The target is the DUF4352 domain-containing protein from the Rhodococcus erythropolis group.

Target sequence: MAPETKSPTTTTKHEQVATGLGTEVRDGKFGFVVTKVETGLATIGKGSSWFSETAEGQFVVVYVDVTNTSNKSQYYASSNQVLIDEQGREFTNNFSAEFGLEGDDKGAGDINPGITRSTRVVFDIPVGAVPVAIEVHDSMFSGGARINFN

Starting minibinder sequence: MTFKELLELAKKLAELFEEAGEDEAAEKVAEKIEEEIERIIKEFEIDEDMTLEEFWEYIANNENFIPHPYNTAMNMKQFLERLKEKAKKKLQ

Structure prediction before any mutation:
Amino acid sequence: MAPETKSPTTTTKHEQVATGLGTEVRDGKFGFVVTKVETGLATIGKGSSWFSETAEGQFVVVYVDVTNTSNKSQYYASSNQVLIDEQGREFTNNFSAEFGLEGDDKGAGDINPGITRSTRVVFDIPVGAVPVAIEVHDSMFSGGARINFN
Amino acid sequence: MTFKELLELAKKLAELFEEAGEDEAAEKVAEKIEEEIERIIKEFEIDEDMTLEEFWEYIANNENFIPHPYNTAMNMKQFLERLKEKAKKKLQ
């Protein structure tokens, strides 16, 4: 008899796990929703005079909506997020590639209460590596929460 | 390199861009680099004279620092050094 899966999110003491794009997870003062993941990019900022970057492996761009769920202005930074690949390897953002992103994506800064900022985080990971999750953090010191991409 | 020197490098590059009429590049350096360096200094209560190597030893011995702010600072340093060389070529 095959068990029918009820899909509750199982929360551990120090992290929250969600499945699939479009589902909100919370870590501390922020709610996070991954809306899109682009993989296999060789360059970012190709039209920029100053901020074009070529990946050592491949760039992965994770699109995240970040909502301040608290009652005070709170600081968001893309440098707090961690990409996880299929082998369990962890990657921090590629700060320089984020300079080449088009549009007015700051990657860091204050978000007022109740406001959602649509932003992106860029990672440089080995060719052939398959990103499977992002661990989202509201600060450098938080335990974080995991969002699986599938 | 100390955090003070890293911040000074970012400020000098922003000034160089501004003087060259590259206002968007100047603003981007200020918004993404100067503010982030200042945030790291503030959140870790760092003496500005601390070197990046001393900072690495500090955080490498602390189990609770994830993600790794040293990697961010080193990425910034390396990026600023590349940007300085590009600016020397294009703005001379």
């Amino acid at each position: 008899m095959a068990p029918e899966t009820k899909s509750p999110t199982t929360t551990t003491k120090h992290e929250q796990v969600a499945t699939g794009l479009g589902t909100e997870v919370r870590d501390g003062k922020f709610g996070f929703v991954v809306t899109k993941v682009e993989t296999g990019l060789a360059t970012i900022g190709k039209g920029s005079s100053w901020f074009s970057e070529t990946a050592e492996g491949q760039f992965v761009v994770v699109y995240v909506d970040v909502t301040n769920t608290s009652n005070k202005s709170q600081y968001y930074a893309s440098s707090n997020q961690v990409l996880i690949d299929e082998q369990g390897r962890e990657f921090t953002n590629n700060f320089s590639a984020e300079f080449g992103l088009e549009g007015d994506d700051k990657g860091a800064g204050d978000i007022n209460p109740g406001i959602t900022r649509s932003t992106r985080v860029v990672f440089d990971i080995p060719v052939g590596a398959v990103p499977v999750a992002i661990e989202v953090h509201d600060s450098m010191f938080s335990g974080g929460a995991r969002i699986n991409f599938n | 390199m100390t955090f003070k020197e890293l911040l000074e490098l970012a400020k000098k590059l922003a000034e160089l861009f501004e003087e060259a009429g590259e206002d968007e590049a100047a603003e981007k350096v200020a918004e993404k680099i100067e503010e982030e360096i200042e945030r790291i200094i503030k959140e870790f209560e760092i003496d500005e004279d601390m070197t990046l190597e001393e900072f690495w030893e500090y955080i490498a011995n602390n189990e609770n620092f994830i993600p790794h702010p040293y990697n961010t600072a080193m990425n910034m340093k390396q990026f600023l050094e590349r940007l300085k060389e590009k600016a020397k070529k294009k703005l001379q």

Every structure here is a computed model, and every binding outcome is a prediction drawn from those models, not a measurement.

The first mutant, L83K in the binder's helix 4, left predicted affinity about the same. Leucine had rested against target W50 and F51. Lysine traded those contacts for a hydrogen bond to the W50 backbone and a salt bridge with target E53. The polar gains may have offset the lost hydrophobic packing, and the starting sequence remained the working design.

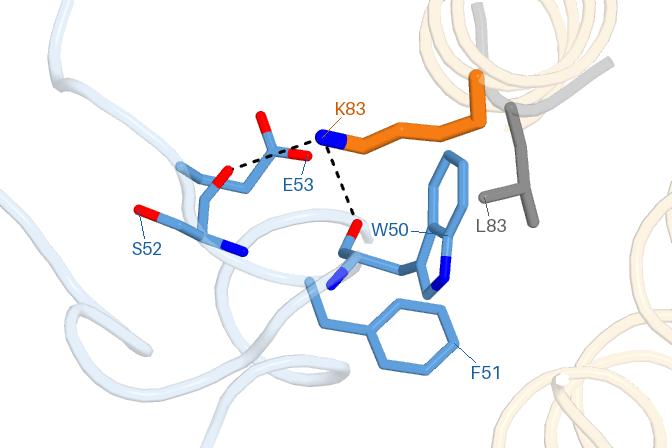
L83K beside target W50, F51, S52 and E53, with the old side chain in gray, the new one in orange and target residues in blue, as in all the close-ups. The close-ups each come from a single predicted structure, whose polar contacts are dashed; the text follows the consensus of the predictions, so the two can differ.

F44M, in helix 2, was favored by the calculation. Methionine touched the same target residues as phenylalanine, M140 and F141, while binder E36 picked up a contact with target F95. A flexible hydrophobic chain may fit this patch more comfortably than a rigid ring, though the contacts alone do not show that. F44M joined the working design.

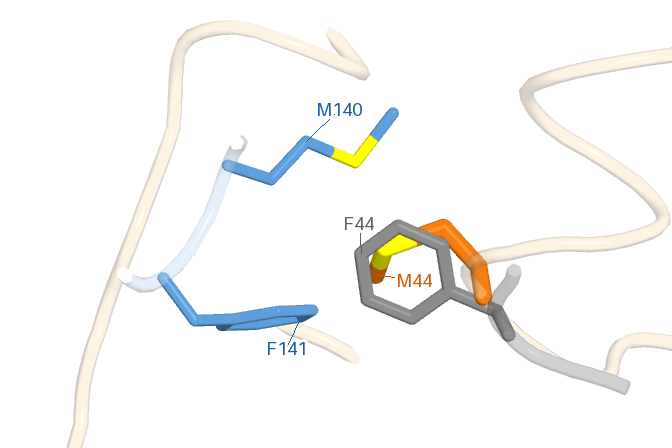
F44M with target M140 and F141.

T72N, in helix 4, had a negative predicted effect. Threonine had leaned on target F95, whereas asparagine met S79 instead, and nearby binder N75 also lost its hold on F95. Threonine's methyl group probably suits an aromatic neighbor better than an amide does, and T72 stayed.

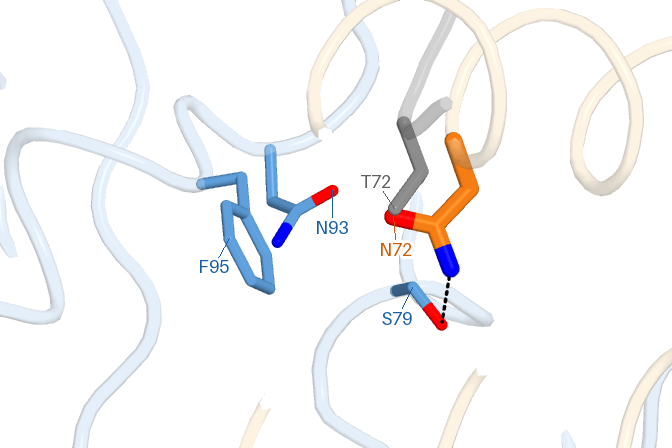
T72N near target S79, N93 and F95.

Predicted affinity decreased with F79Y, also in helix 4. Phenylalanine had sat among target F51, E53, S96 and F99. Tyrosine kept S96 and F99 and reached F95, but left F51 and E53. The added hydroxyl may be hard to accommodate in this largely aromatic pocket, so that the ring has to shift. The mutation was dropped.

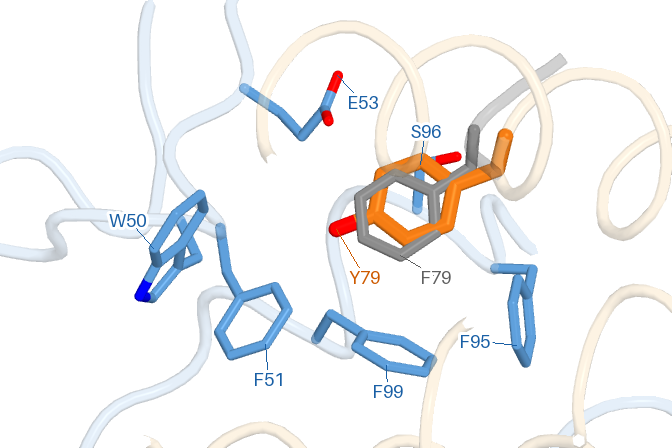
F79Y among target W50, F51, E53, F95, S96 and F99.

The M44Q mutant underperformed the working design in silico. Glutamine still touched target M140 but lost F141, and binder E36 let go of target S79 and F95. Since glutamine is about as long and flexible as methionine, the likely problem was its polar tip against a hydrophobic patch. M44 was retained.

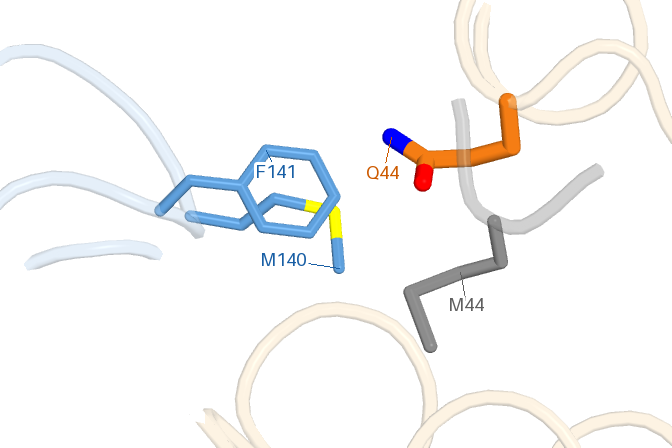
M44Q next to target M140 and F141.

K90R, toward the end of helix 4, was computed to be neutral. Both side chains lay along target W50 and hydrogen-bonded to the backbone of S49. Either long, positively charged residue seemed able to do this job, and the lysine was left in place.

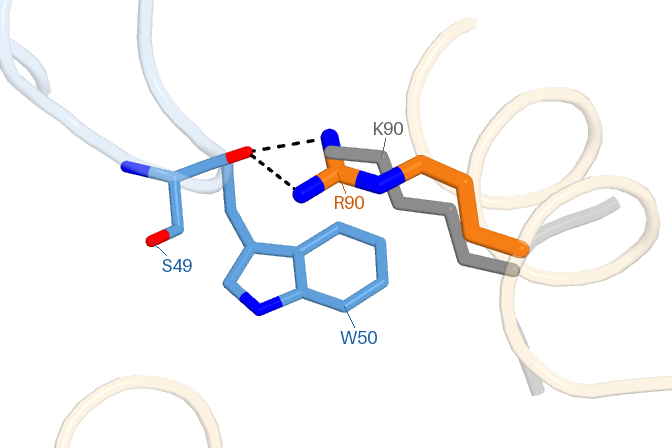
K90R alongside target S49 and W50.

The calculation disfavored K32N in helix 2. Lysine had touched target F99 and K106 and hydrogen-bonded to the backbone of D105 and K106. Asparagine preserved the touching contacts but not the hydrogen bonds, presumably because it was too short. Binder E36 and N75 also came away from target F95, and K32 was kept.

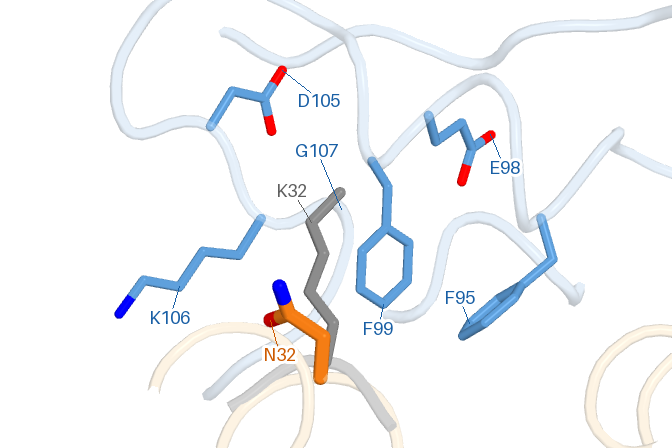
K32N with target F95, E98, F99, D105, K106 and G107.

L83D had a strongly negative predicted effect and was discarded. Where leucine had nestled against target W50 and F51, aspartate hardly reached either ring. The tolerated lysine had also given up that packing, but it was long enough to find polar partners and opposite in charge to target E53. Aspartate offered no such compensation and may have been repelled by E53.

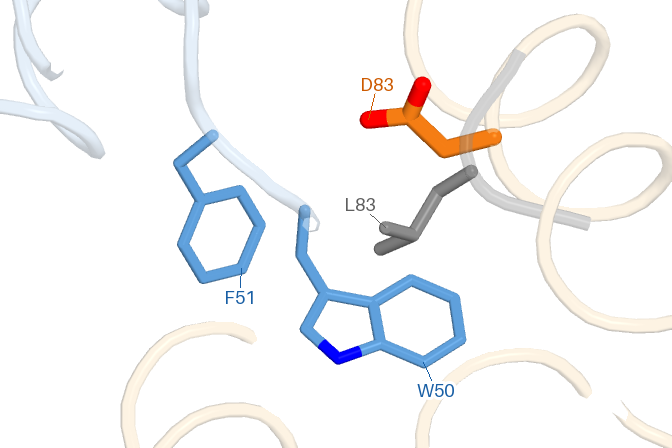
L83D facing target W50 and F51.

F17G, in helix 1, was computed to be unfavorable. Removing the ring all but erased this position's contact with target W50. Binder L13 and A87 gained contact with the tryptophan, but K28 lost target F51 and F99. Glycine probably left W50 less well enclosed, and it also tends to destabilize helices. F17 stayed.

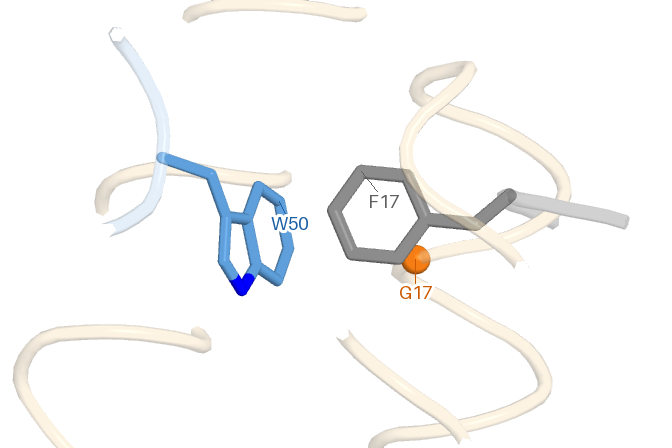
F17G and target W50.

With R39N in helix 2, predicted affinity was essentially unchanged. Arginine and asparagine both rested on target Y75. Elsewhere, binder E31 gained a salt bridge to target K106 and F79 reached target F95, while E36 and N75 lost F95. Arginine's length and charge seemed dispensable in this background, but the working design kept it.

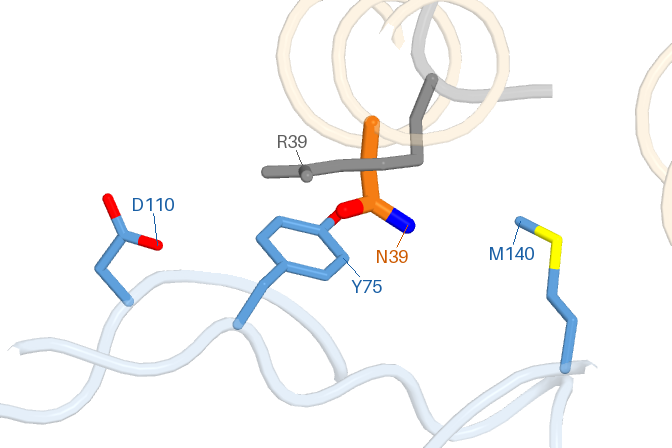
R39N near target Y75, D110 and M140.

The A87N mutant, in helix 4, underperformed in silico. Alanine had only grazed target W50, and asparagine made fuller contact, yet binder K32 lost its grip on target K106 and N75 lost a hydrogen bond to the F95 backbone. An amide crowded against the tryptophan may have nudged the binder out of position. The extra contact did not help, and A87 remained.

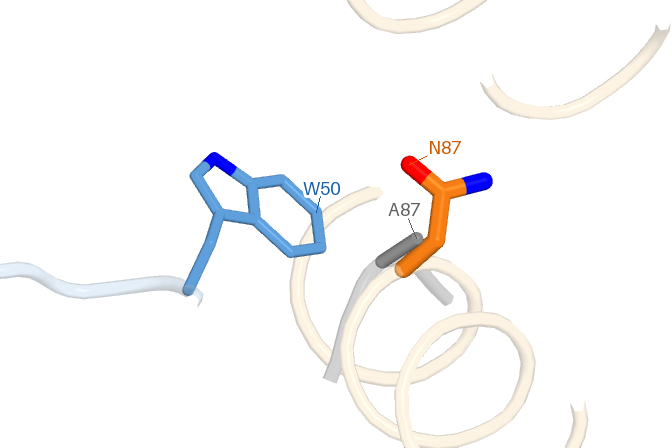
A87N beside target W50.

Predicted affinity increased greatly with H68Q in helix 4. Histidine had touched target T92, and glutamine kept that contact while extending to V82 on a target strand. Binder R39 also gained a hydrogen bond to target N80, although K32 lost one to the D105 backbone. The slimmer, more flexible side chain may have let this end of the helix settle against the target. H68Q was carried forward alongside F44M.

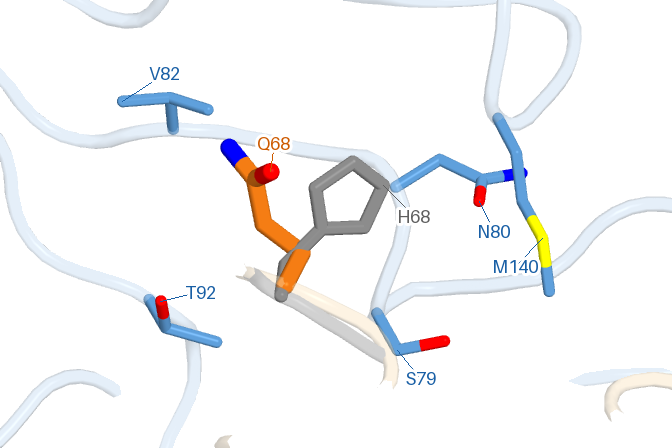
H68Q among target S79, N80, V82, T92 and M140.

T72N, tried again on the updated working design, was strongly disfavored by the calculation. Threonine now touched both target S79 and F95, and asparagine held only S79. Binder E36 lost both of those partners and hydrogen-bonded to target Y75 instead. Losing F95 in both backgrounds supported the idea that threonine's methyl group mattered, and T72 was again retained.

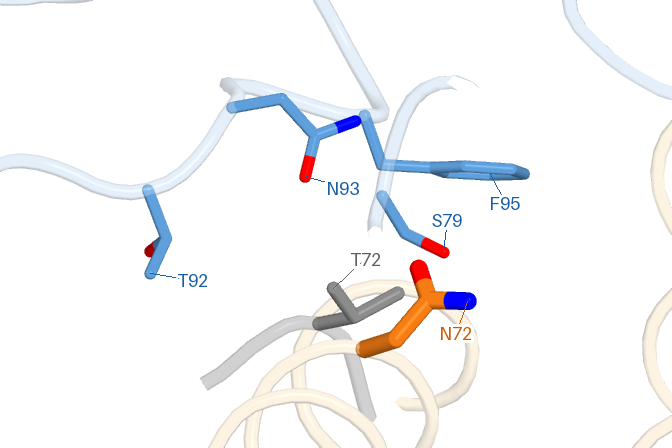
T72N with target S79, T92, N93 and F95.

I40L, in helix 2, was computed to be highly unfavorable. Both isomers contacted target M140, so the local contacts did not explain the size of the effect. However, binder R39 lost target A77 and S79, and V29 lost F51. Moving the side chain's branch point may have altered how the helix sat. I40 was kept.

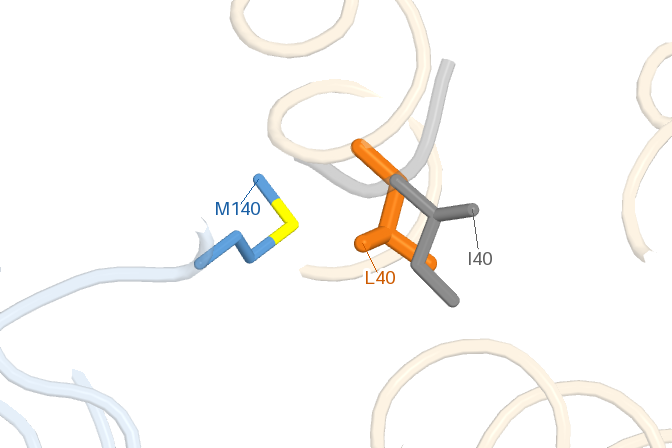
I40L against target M140.

A25H, early in helix 2, performed about level with the working design in silico. Alanine had been tucked against target W50 and F51, while histidine touched F51 and K106. Binder K28 lost target F51 and F99, but V29, K32 and N75 found new partners. The interface appeared to rearrange around the larger residue without net benefit, so it was not adopted.

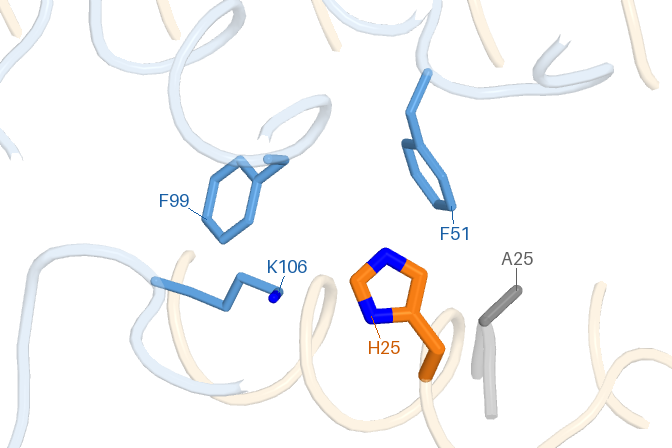
A25H with target F51, F99 and K106, showing the old binder superimposed on the new pose.

For F79I, the predicted effect was strongly negative. Phenylalanine had contacted target F51, E53, S96 and F99, but the mutant could not be placed reliably on the target, so its contacts could not be interpreted. Together with F79Y, this suggested that the pocket preferred a flat, unsubstituted ring and that hydrophobicity alone was insufficient. F79 stayed.

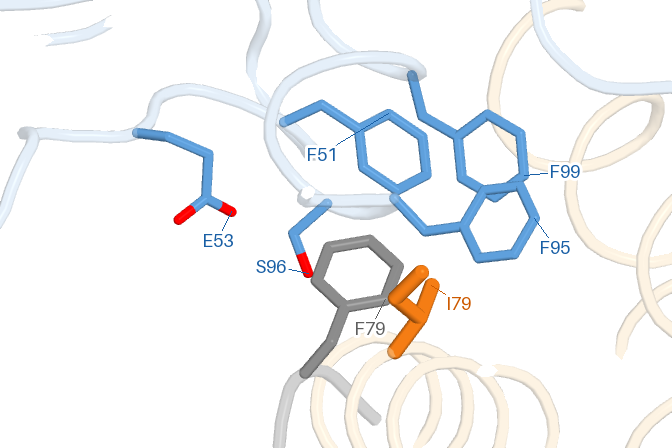
F79I and target F51, E53, F95, S96 and F99.

The I66P mutant, in the loop before helix 4, outperformed the working design in silico. Isoleucine had touched target M140, and proline met F141 instead. Proline often stacks well against aromatic rings and may also have stiffened the loop in a useful shape. I66P became part of the working design.

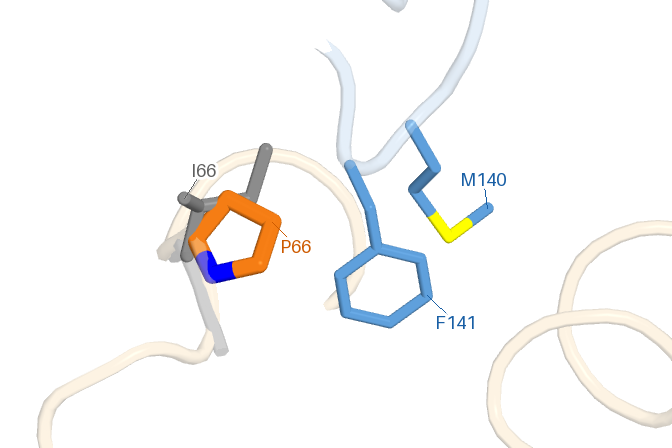
I66P beside target M140 and F141.

E36I, in helix 2, decreased predicted affinity. Glutamate had hydrogen-bonded to target S79 while touching F95. Isoleucine kept F95 and added A108 but could not form the hydrogen bond, and binder R39 lost its links to target A77, S79 and N80. The new hydrophobic contact apparently did not make up for that polar network, and E36 was retained.

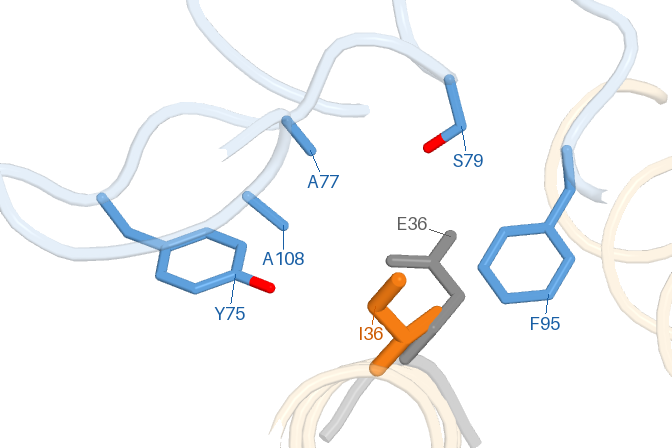
E36I among target Y75, A77, S79, F95 and A108.

The best design overall carried F44M, I66P and H68Q. It far outperformed the start in silico, and its interface was predicted with confidence.

Final sequence: MTFKELLELAKKLAELFEEAGEDEAAEKVAEKIEEEIERIIKEMEIDEDMTLEEFWEYIANNENFPPQPYNTAMNMKQFLERLKEKAKKKLQ

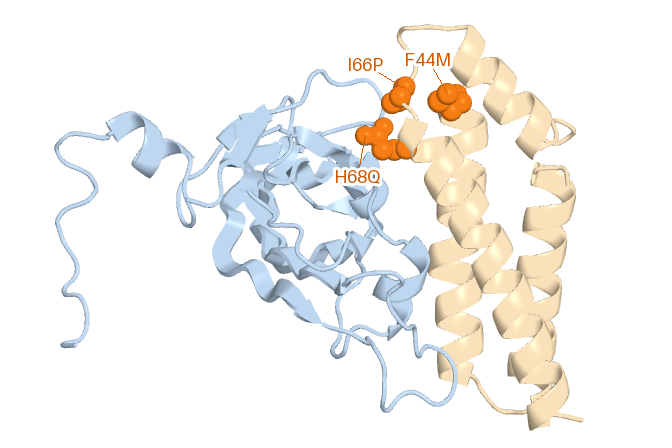
The whole final complex, with the target in pale blue, the binder in pale orange and the side chains that differ from the start as orange spheres.

For this target, the predictions favor a binder that covers its exposed hydrophobic residues with well-fitted side chains. Around target W50 and F51, that means keeping binder F17, a small A87, and leucine or lysine at 83, with lysine or arginine at 90. The target's F51, F95 and F99 region is best served by phenylalanine at binder position 79 and threonine at 72, with a long K32 nearby. At target M140 and F141, the models prefer binder I40, M44 and P66.

Between these patches, the predictions favor binder Q68 against target V82 and T92, and E36 hydrogen-bonding to target S79. Binder positions 25 and 39 tolerated the substitutions tried, although R39 was tested before it gained its hydrogen bonds to target S79 and N80. The calculations argue against aspartate at 83, amides at 32, 44, 72 and 87, glycine at 17 and isoleucine at 36. They also warn against assuming that similar residues are interchangeable, since both F79Y and I40L lowered predicted affinity.